Q: The target is the Rep protein from Begomovirus: MFLLFLSSSFDQVPEELEEWAAENVVEAAARPSRPISIVIEGESRTGKTVWARSLGPHNYLCGHLDLSPKVFSNDAWYNVIDDVDPHYLKHFKEFMGAQKDWQSNTKYGKPVQIKGGIPTIFLCNPGPNSSYKEYLDEDKNAHLKSWALKNATFITLSNPLYSGTNQSSASGGQEESNQETQD

The starting minibinder is: QHSSDLEEILERLLRQFLRVAFSQLKRLLKIAKRRRKRKGSSKDADEKVIQRLRAMYRWWYEQLKREFIKLGVSADEFLRMYRKSLRRYLHHQ

A model of the two together, with the target as the first chain:
């Protein structure tokens, strides 16, 4: 993942994303009392995952939530929740709100203590079973939507976060795009 | 002949790392200073921004080091290569 970040020029990142990162992605010792989470919706080839995972130490939760202490760290600067259908996302409010310590259940034992103050990046694609915006727009979720708009920034990507002139995707080798940009 | 191919790839990665890292730090610093001015921050806030950026750079450095170690480069050799590339980068500034 980090080498993919280096192989591309992330020069098309919207200012809102960079401002969010500057405000909310901080060391554990410097955590604000009320961080703001972010929902980034975009198609698979926008570079959203590569960018999101480039900002510092983080927990990466893809497909399902594994919160066991073996893989989840309370010293992470932020979380990345990727490719989880919001209809089945447990602890949605706790991750998005990030205000207070909370406990999660585990299948195999004692609850895991999750520290407050850790903001979350929610990555999703457009469409049903992925888009948080579509999920929150369902009539039954009106109150949840109102709450979510106060606790997270919602961004929809119209363009890739990296330059379209990078050849990592087009020429069949992502590693080669690094060399073209350094000359 | 073929032994120099890996070293050349590694030197390219280091050049790209330095270019990307310093470009990102400059952009993040500019954004943080603009945000601070809008919110009326103190001198202590400036120091916190700098410490955050140092921590981010250290983390990026450790990610790159891990990739080099996966390719069979020792920590000492990585540091030598890194310092050489950093001197070149700063010379071109």
């Amino acid at each position: 993942m980090f080498l993919l970040f280096l192989s591309s020029s992330f020069d098309q990142v919207p200012e809102e994303l960079e401002e969010w990162a500057a405000e909310n992605v901080v060391e554990a010792a410097a955590r604000p009392s009320r961080p703001i989470s972010i929902v980034i919706e975009g198609e698979s080839r926008t570079g959203k995952t590569v960018w999101a995972r480039s900002l510092g130490p983080h927990n990466y939760l893809c497909g399902h939530l594994d919160l066991s202490p073996k893989v989840f760290s309370n010293d992470a600067w932020y979380n990345v929740i990727d490719d989880v259908d919001p209809h089945y996302l447990k602890h949605f409010k706790e991750f998005m709100g990030a205000q207070k310590d909370w406990q999660s259940n585990t299948k195999y034992g004692k609850p895991v203590q999750i520290k407050g103050g850790i903001p979350t990046i929610f990555l999703c694609n457009p469409g049903p079973n992925s888009s948080y915006k579509e999920y929150l727009d369902e009539d039954k979720n009106a109150h949840l939507k109102s709450w979510a708009l106060k606790n997270a920034t919602f961004i929809t990507l119209s363009n890739p976060l990296y330059s379209g002139t990078n050849q990592s995707s087009a020429s069949g080798g992502q590693e080669e795009s690094n060399q073209e940009t350094q000359d | 002949q073929h032994s120099s191919d890996l070293e050349e790839i590694l030197e390219r990665l280091l050049r790209q790392f330095l270019r990307v890292a310093f470009s990102q730090l400059k952009r993040l610093l500019k954004i943080a200073k603009r945000r601070r001015k809008r919110k009326g921050s103190s001198k202590d806030a400036d120091e916190k921004v700098i410490q955050r950026l140092r921590a981010m750079y250290r983390w990026w450095y450790e990610q790159l080091k891990r990739e080099f170690i996966k390719l069979g480069v020792s920590a000492d050799e990585f540091l030598r290569m890194y310092r050489k590339s950093l001197r070149r980068y700063l010379h071109h500034q």

A: The structures and binding effects discussed here are all computed, and none has been measured.

Q: What does R52E/L64A do to the binder?

A: The calculation strongly disfavors it and finds no reliable bound arrangement. In the binder's second helix, R52 originally rests on target A22 and hydrogen-bonds to the V25 backbone, while L64 only grazes F2 and L6. Glutamate may suit this acidic neighborhood poorly, but either edit could be responsible.

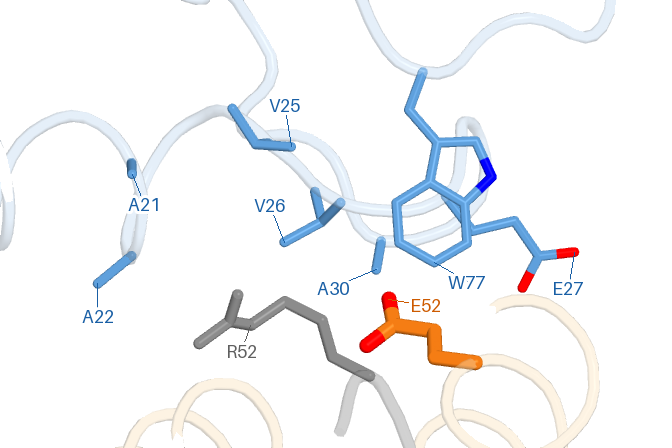
R52E near target A22, V25 and E27, with the old side chain gray, the new one orange and target residues blue. Dashes in these pictures mark polar contacts in a single prediction; the discussion ignores those that don't recur across predictions.

Q: And F17Y/Q51R?

A: The prediction is essentially unchanged, so the starting design stays. In the first helix, tyrosine covers target F2 and L6 as phenylalanine does. Position 51, in the second helix, swaps a faint touch on target E27 for one on A30.

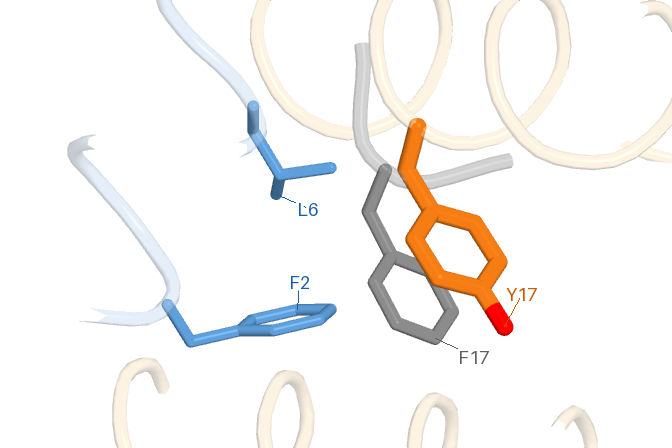
F17Y beside target F2 and L6.

Q: How does V20N/R52Q fare?

A: It brings a predicted gain and becomes the best design so far. V20, in the first helix, lies against target F5 and L6, whereas asparagine hydrogen-bonds to the backbone of L6 and S8. Q52 keeps the bond to the target's V25 backbone, adds one to that of E27, and leans on V26 instead of A22. Binder Q16 lets go of L6. Both amides plausibly suit exposed backbone, though their contributions cannot be separated.

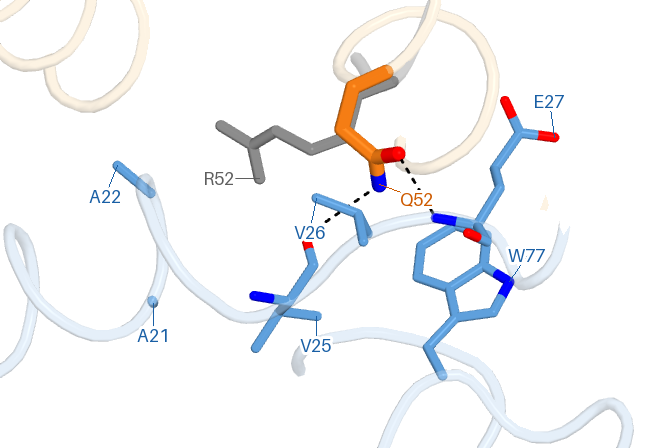
R52Q with target A22, V25, V26 and E27.

Q: With those edits carried forward, what about I31K/Q52R?

A: This mutant is disfavored. I31, in the first helix, sits against target E18 and E19; lysine forms a salt bridge with E18 but leaves E19. Arginine at 52 bonds to the target backbone at A21 and V25, giving up E27. Binder R34 also loses its salt bridge to E15, and R35 switches from E19 to E15, so the added charges may mostly reshuffle existing pairs.

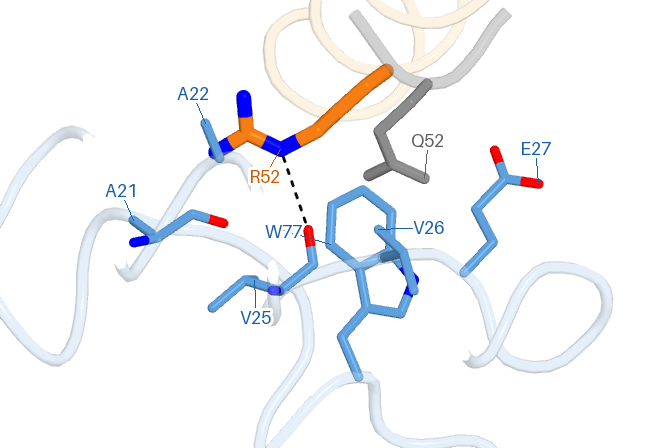
Q52R with target A21, A22, V25 and E27.

Q: What happens with Q52F/L64F?

A: The result is a large predicted loss. F52 meets target W77 but cannot make glutamine's backbone bonds, and F64 finds no lasting contact. The binder shifts, and its N20 and R27 lose their bonds to target L6 and F10. Either ring could be causing the displacement.

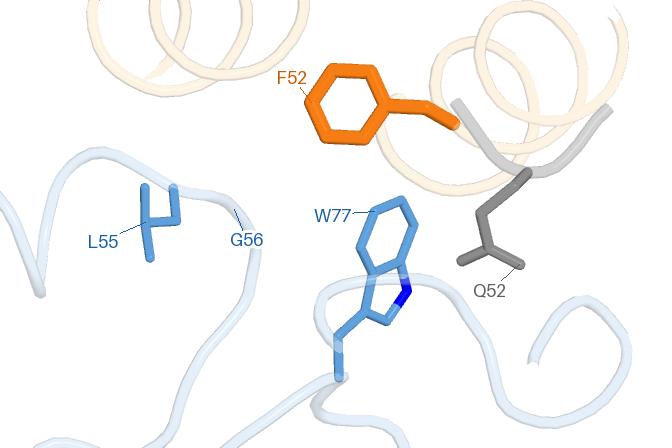
Q52F near target L55, G56 and W77, with the old binder overlaid on the new pose.

Q: What does the calculation make of R34N/W59T?

A: It strongly disfavors the pair, and no dependable pose emerges. R34, in the first helix, pairs with target E15, and W59, in the second, spreads over the target's S54 to P57 loop. Asparagine has no charge and threonine is far smaller than tryptophan, so both contacts are probably compromised.

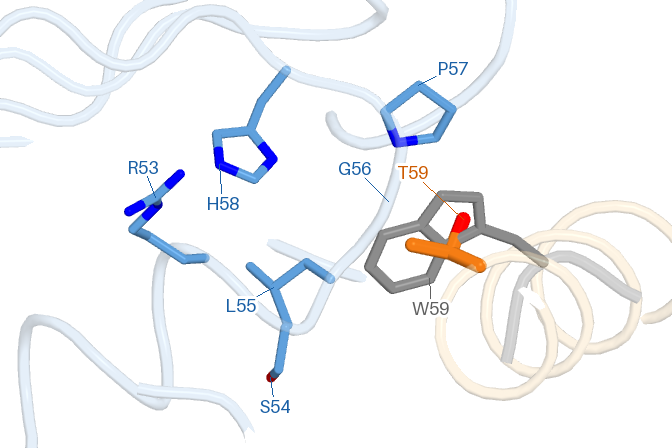
W59T beside the target stretch from R53 to H58.

Q: How about R35E/W59Y?

A: A large loss is predicted. R35, in the first helix, forms salt bridges with target E19 and E23, whereas glutamate puts a negative charge next to E23. Y59 retains target G56 and P57 but loses S54 and L55. Repulsion and reduced coverage could both contribute.

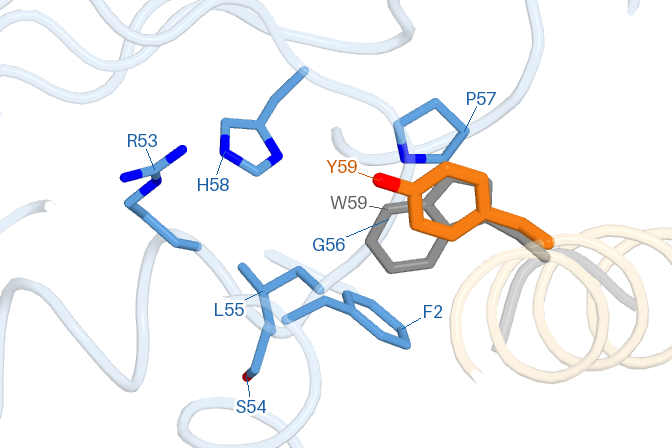
W59Y with target F2 and the stretch from R53 to H58.

Q: Where does N20L/R27K come out?

A: It is disfavored relative to the best design so far. L20 trades asparagine's backbone bonds for nonpolar contact with target F5 and L6. Further along the first helix, K27 preserves the salt bridge to target E18 but lacks arginine's bond to the F10 backbone. Arginine's branched tip may be better at serving both partners.

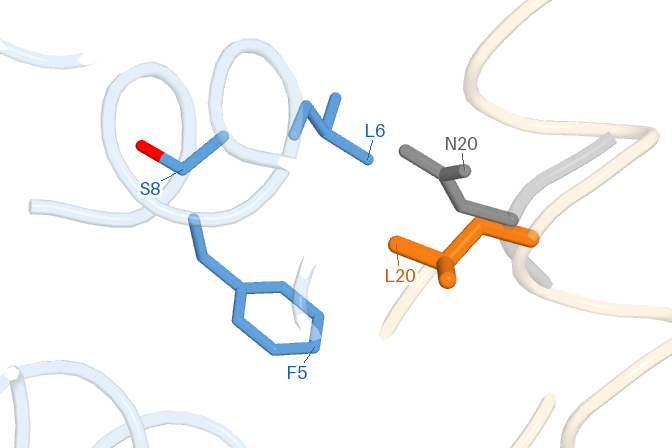
N20L next to target F5, L6 and S8.

Q: What is the effect of Q16R/Q63L?

A: There is a predicted loss. Q16, in the first helix, just brushes target L6 and S7, and arginine settles against S7. In the second helix, L63 touches target F2 as glutamine does. These contacts offer no clear explanation.

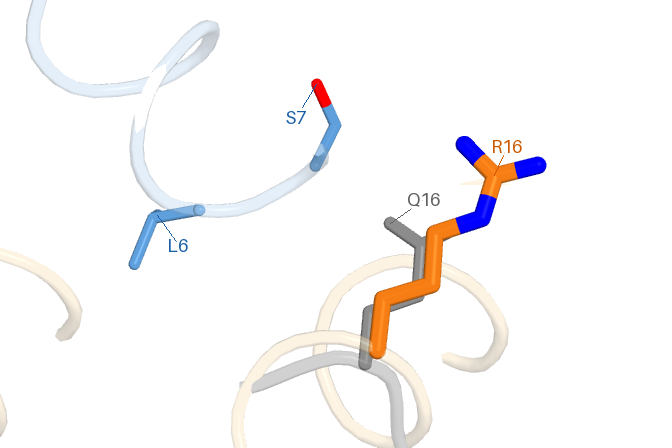
Q16R beside target L6 and S7.

Q: And N20W/Q51H?

A: This mutant is heavily disfavored. W20 lies against target F2, F5 and L6, and H51 gains a hydrogen bond to target E27. However, asparagine's backbone bonds disappear, as do the links from binder R27 to F10 and from R35 to E19. The bulky ring may be disturbing the nearby polar contacts.

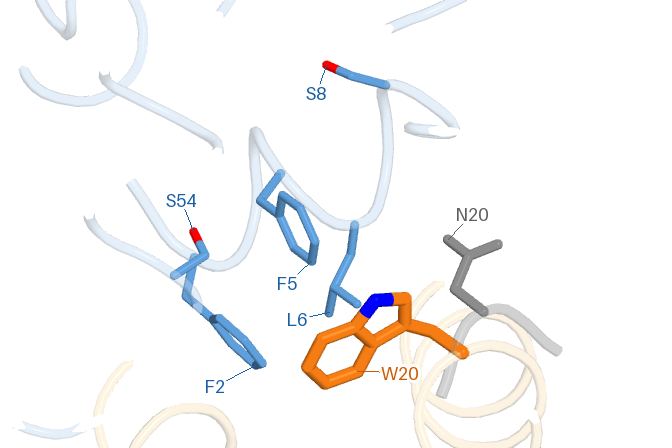
N20W among target F2, F5, L6, S8 and S54.

Q: What comes of Q52L/E67Q?

A: The calculation predicts a large loss. L52 nestles against target A22, V25 and W77 but cannot hydrogen-bond through its side chain. Q67, late in the second helix, stays on target L3 like the glutamate it replaces. The missing bonds at 52 are the likelier cause, although removing the charge at 67 may matter too.

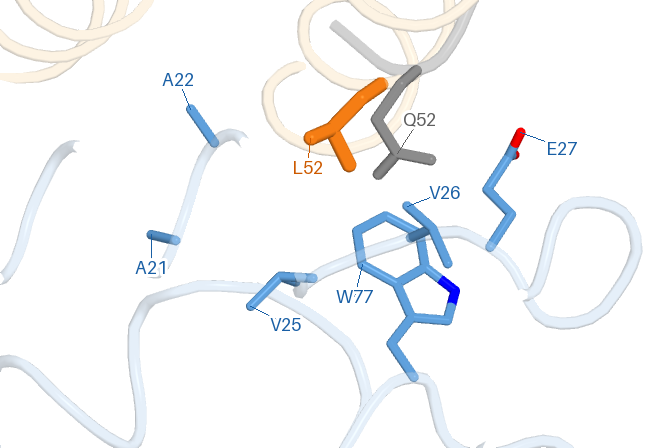
Q52L with target A22, V25, V26, E27 and W77.

Q: What if the edits are W59Y/E67K?

A: That combination is strongly disfavored. Y59 again holds target G56 and P57 without S54 or L55, and K67 largely pulls away from target L3. Large predicted losses with different accompanying edits suggest that position 59 needs tryptophan's broad ring, though W59Y is never seen alone.

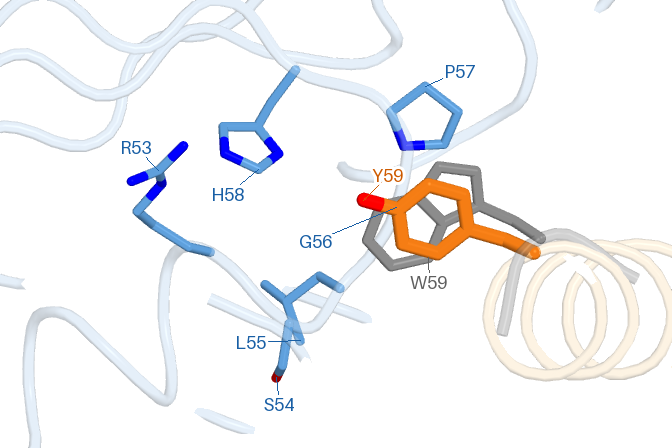
W59Y beside target S54, L55, G56 and P57.

Q: How does F17S/Q24M compare?

A: The calculation favors it, making it the best design so far. Q24, in the first helix, has no stable partner at this stage, whereas methionine packs against target F5. S17 still touches target L6 despite its smaller size. The binder shifts, bringing its Q16 onto S7, N20 onto L6 and L28 onto V26, while Q52 loses its bond to E27 and R35 its salt bridge to E19. A flexible nonpolar chain plausibly suits F5, but the smaller residue at 17 may also help the binder resettle.

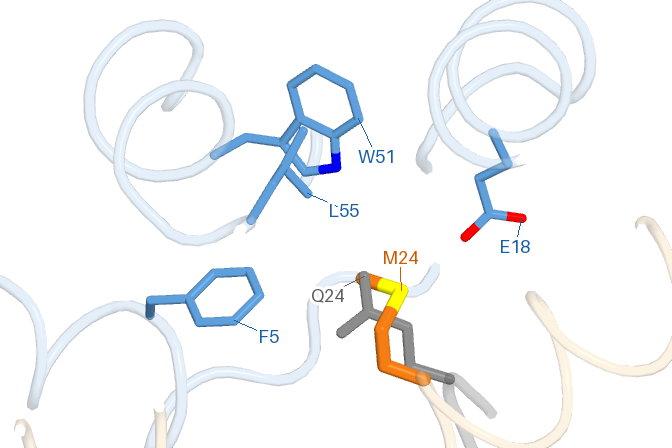
Q24M near target F5, E18, W51 and L55.

Q: Building on that design, what does R27Y/Q63K do?

A: It incurs a large predicted loss. Y27 contacts target F10 and W51 and hydrogen-bonds to E18 and W51, but forfeits arginine's salt bridge and backbone bond. K63 leaves target F2. The binder moves, and its residues 16, 17 and 20 lose their packing on target L6 and S7, which may outweigh tyrosine's new contacts.

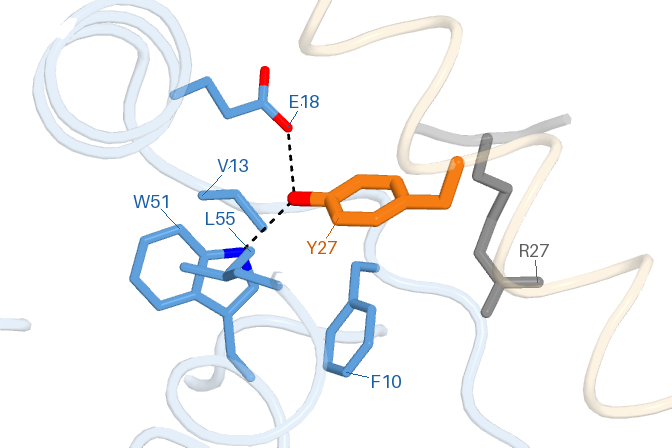
R27Y near target F10, E18 and W51, with the old binder overlaid on the new pose.

Q: What about N20H/F68L?

A: The pair is disfavored. H20 keeps the bonds to the target's L6 and S8 backbone, while its packing moves from L6 to S7, S8 and S9. In the second helix, F68 rests on target L3, which leucine no longer reliably reaches. With the hydrogen bonds intact, lost nonpolar contact is a reasonable suspect.

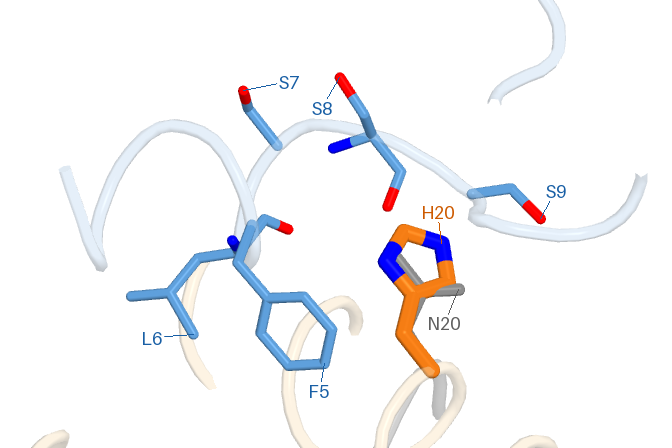
N20H alongside target F5 through S9.

Q: How does N20E/E67D turn out?

A: The prediction is about level, and the best design so far is retained. E20 stays against target L6 but bonds to the F10 backbone instead of L6 and S8. The shorter D67 touches target F2 and L3 and bonds to the backbone of both. These new bonds may offset the lost ones.

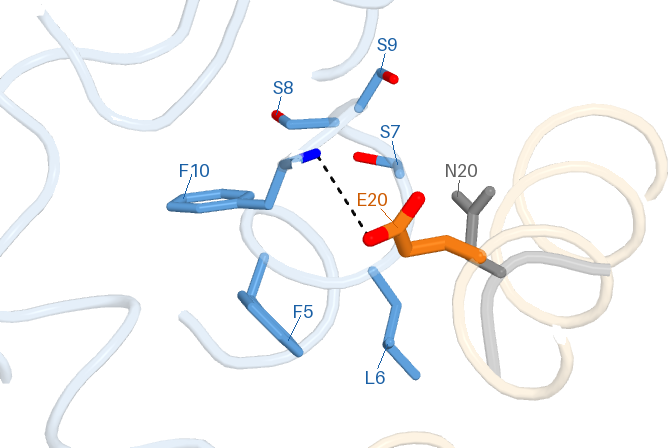
N20E alongside target F5 through F10.

Q: And L28Q/L53Y?

A: A predicted loss follows. The two leucines, one from each helix, both press on target V26, whereas their replacements merely skim A22. The binder shifts, losing contacts from its A32 and R35 to target E27 and from K48 to A29, although Q52 and A55 regain E27. Valine's small nonpolar side chain probably fits better against leucines.

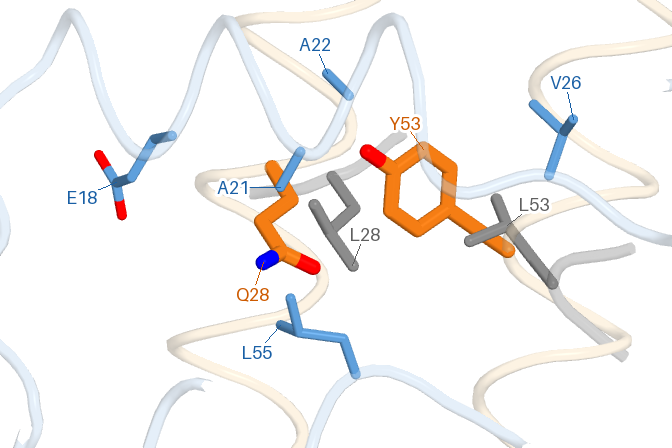
L28Q/L53Y near target A22, V26 and L55.

Q: Which design is best overall?

A: The one carrying F17S/V20N/Q24M/R52Q, which shows a large predicted gain over the start and a confidently modelled interface. Its sequence is: QHSSDLEEILERLLRQSLRNAFSMLKRLLKIAKRRRKRKGSSKDADEKVIQQLRAMYRWWYEQLKREFIKLGVSADEFLRMYRKSLRRYLHHQ

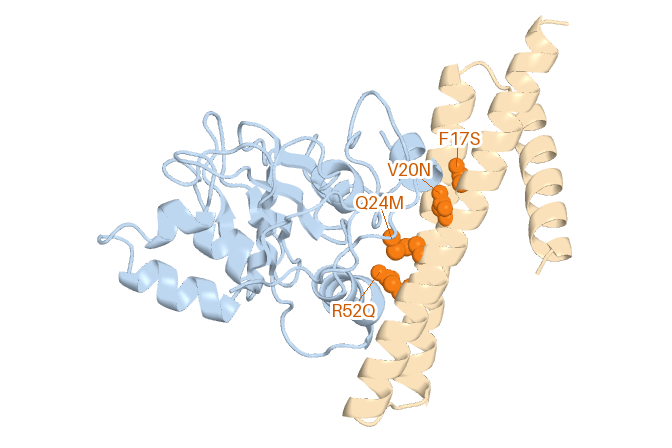
The whole final complex, with the target pale blue, the binder pale orange and side chains that differ from the start as orange spheres.

Q: What does this target want from a binder?

A: The predictions favor nonpolar cover for the target's F2, L3, F5 and L6, supplied by binder L13, M24, W60, L64 and F68, with no need for a ring at 17. They also favor tryptophan at 59 across the target's S54 to P57 loop, and leucines at 28 and 53 against V26.

Exposed target backbone appears to suit polar side chains: asparagine at binder position 20 and glutamine at 52, with glutamate at 20 tolerated alongside D67. The target's acidic E15, E18, E19, E23 and E27 are met by binder arginines 27, 34, 35 and 36, and R27 also holds the F10 backbone.

Since every mutant pairs two edits, individual preferences remain inferences. Taken together, the predictions argue against leucine or aromatic rings at 20 and 52, a smaller residue at 59, glutamate at 35 or 52, replacing R27, and giving up the packing on target L3 or V26.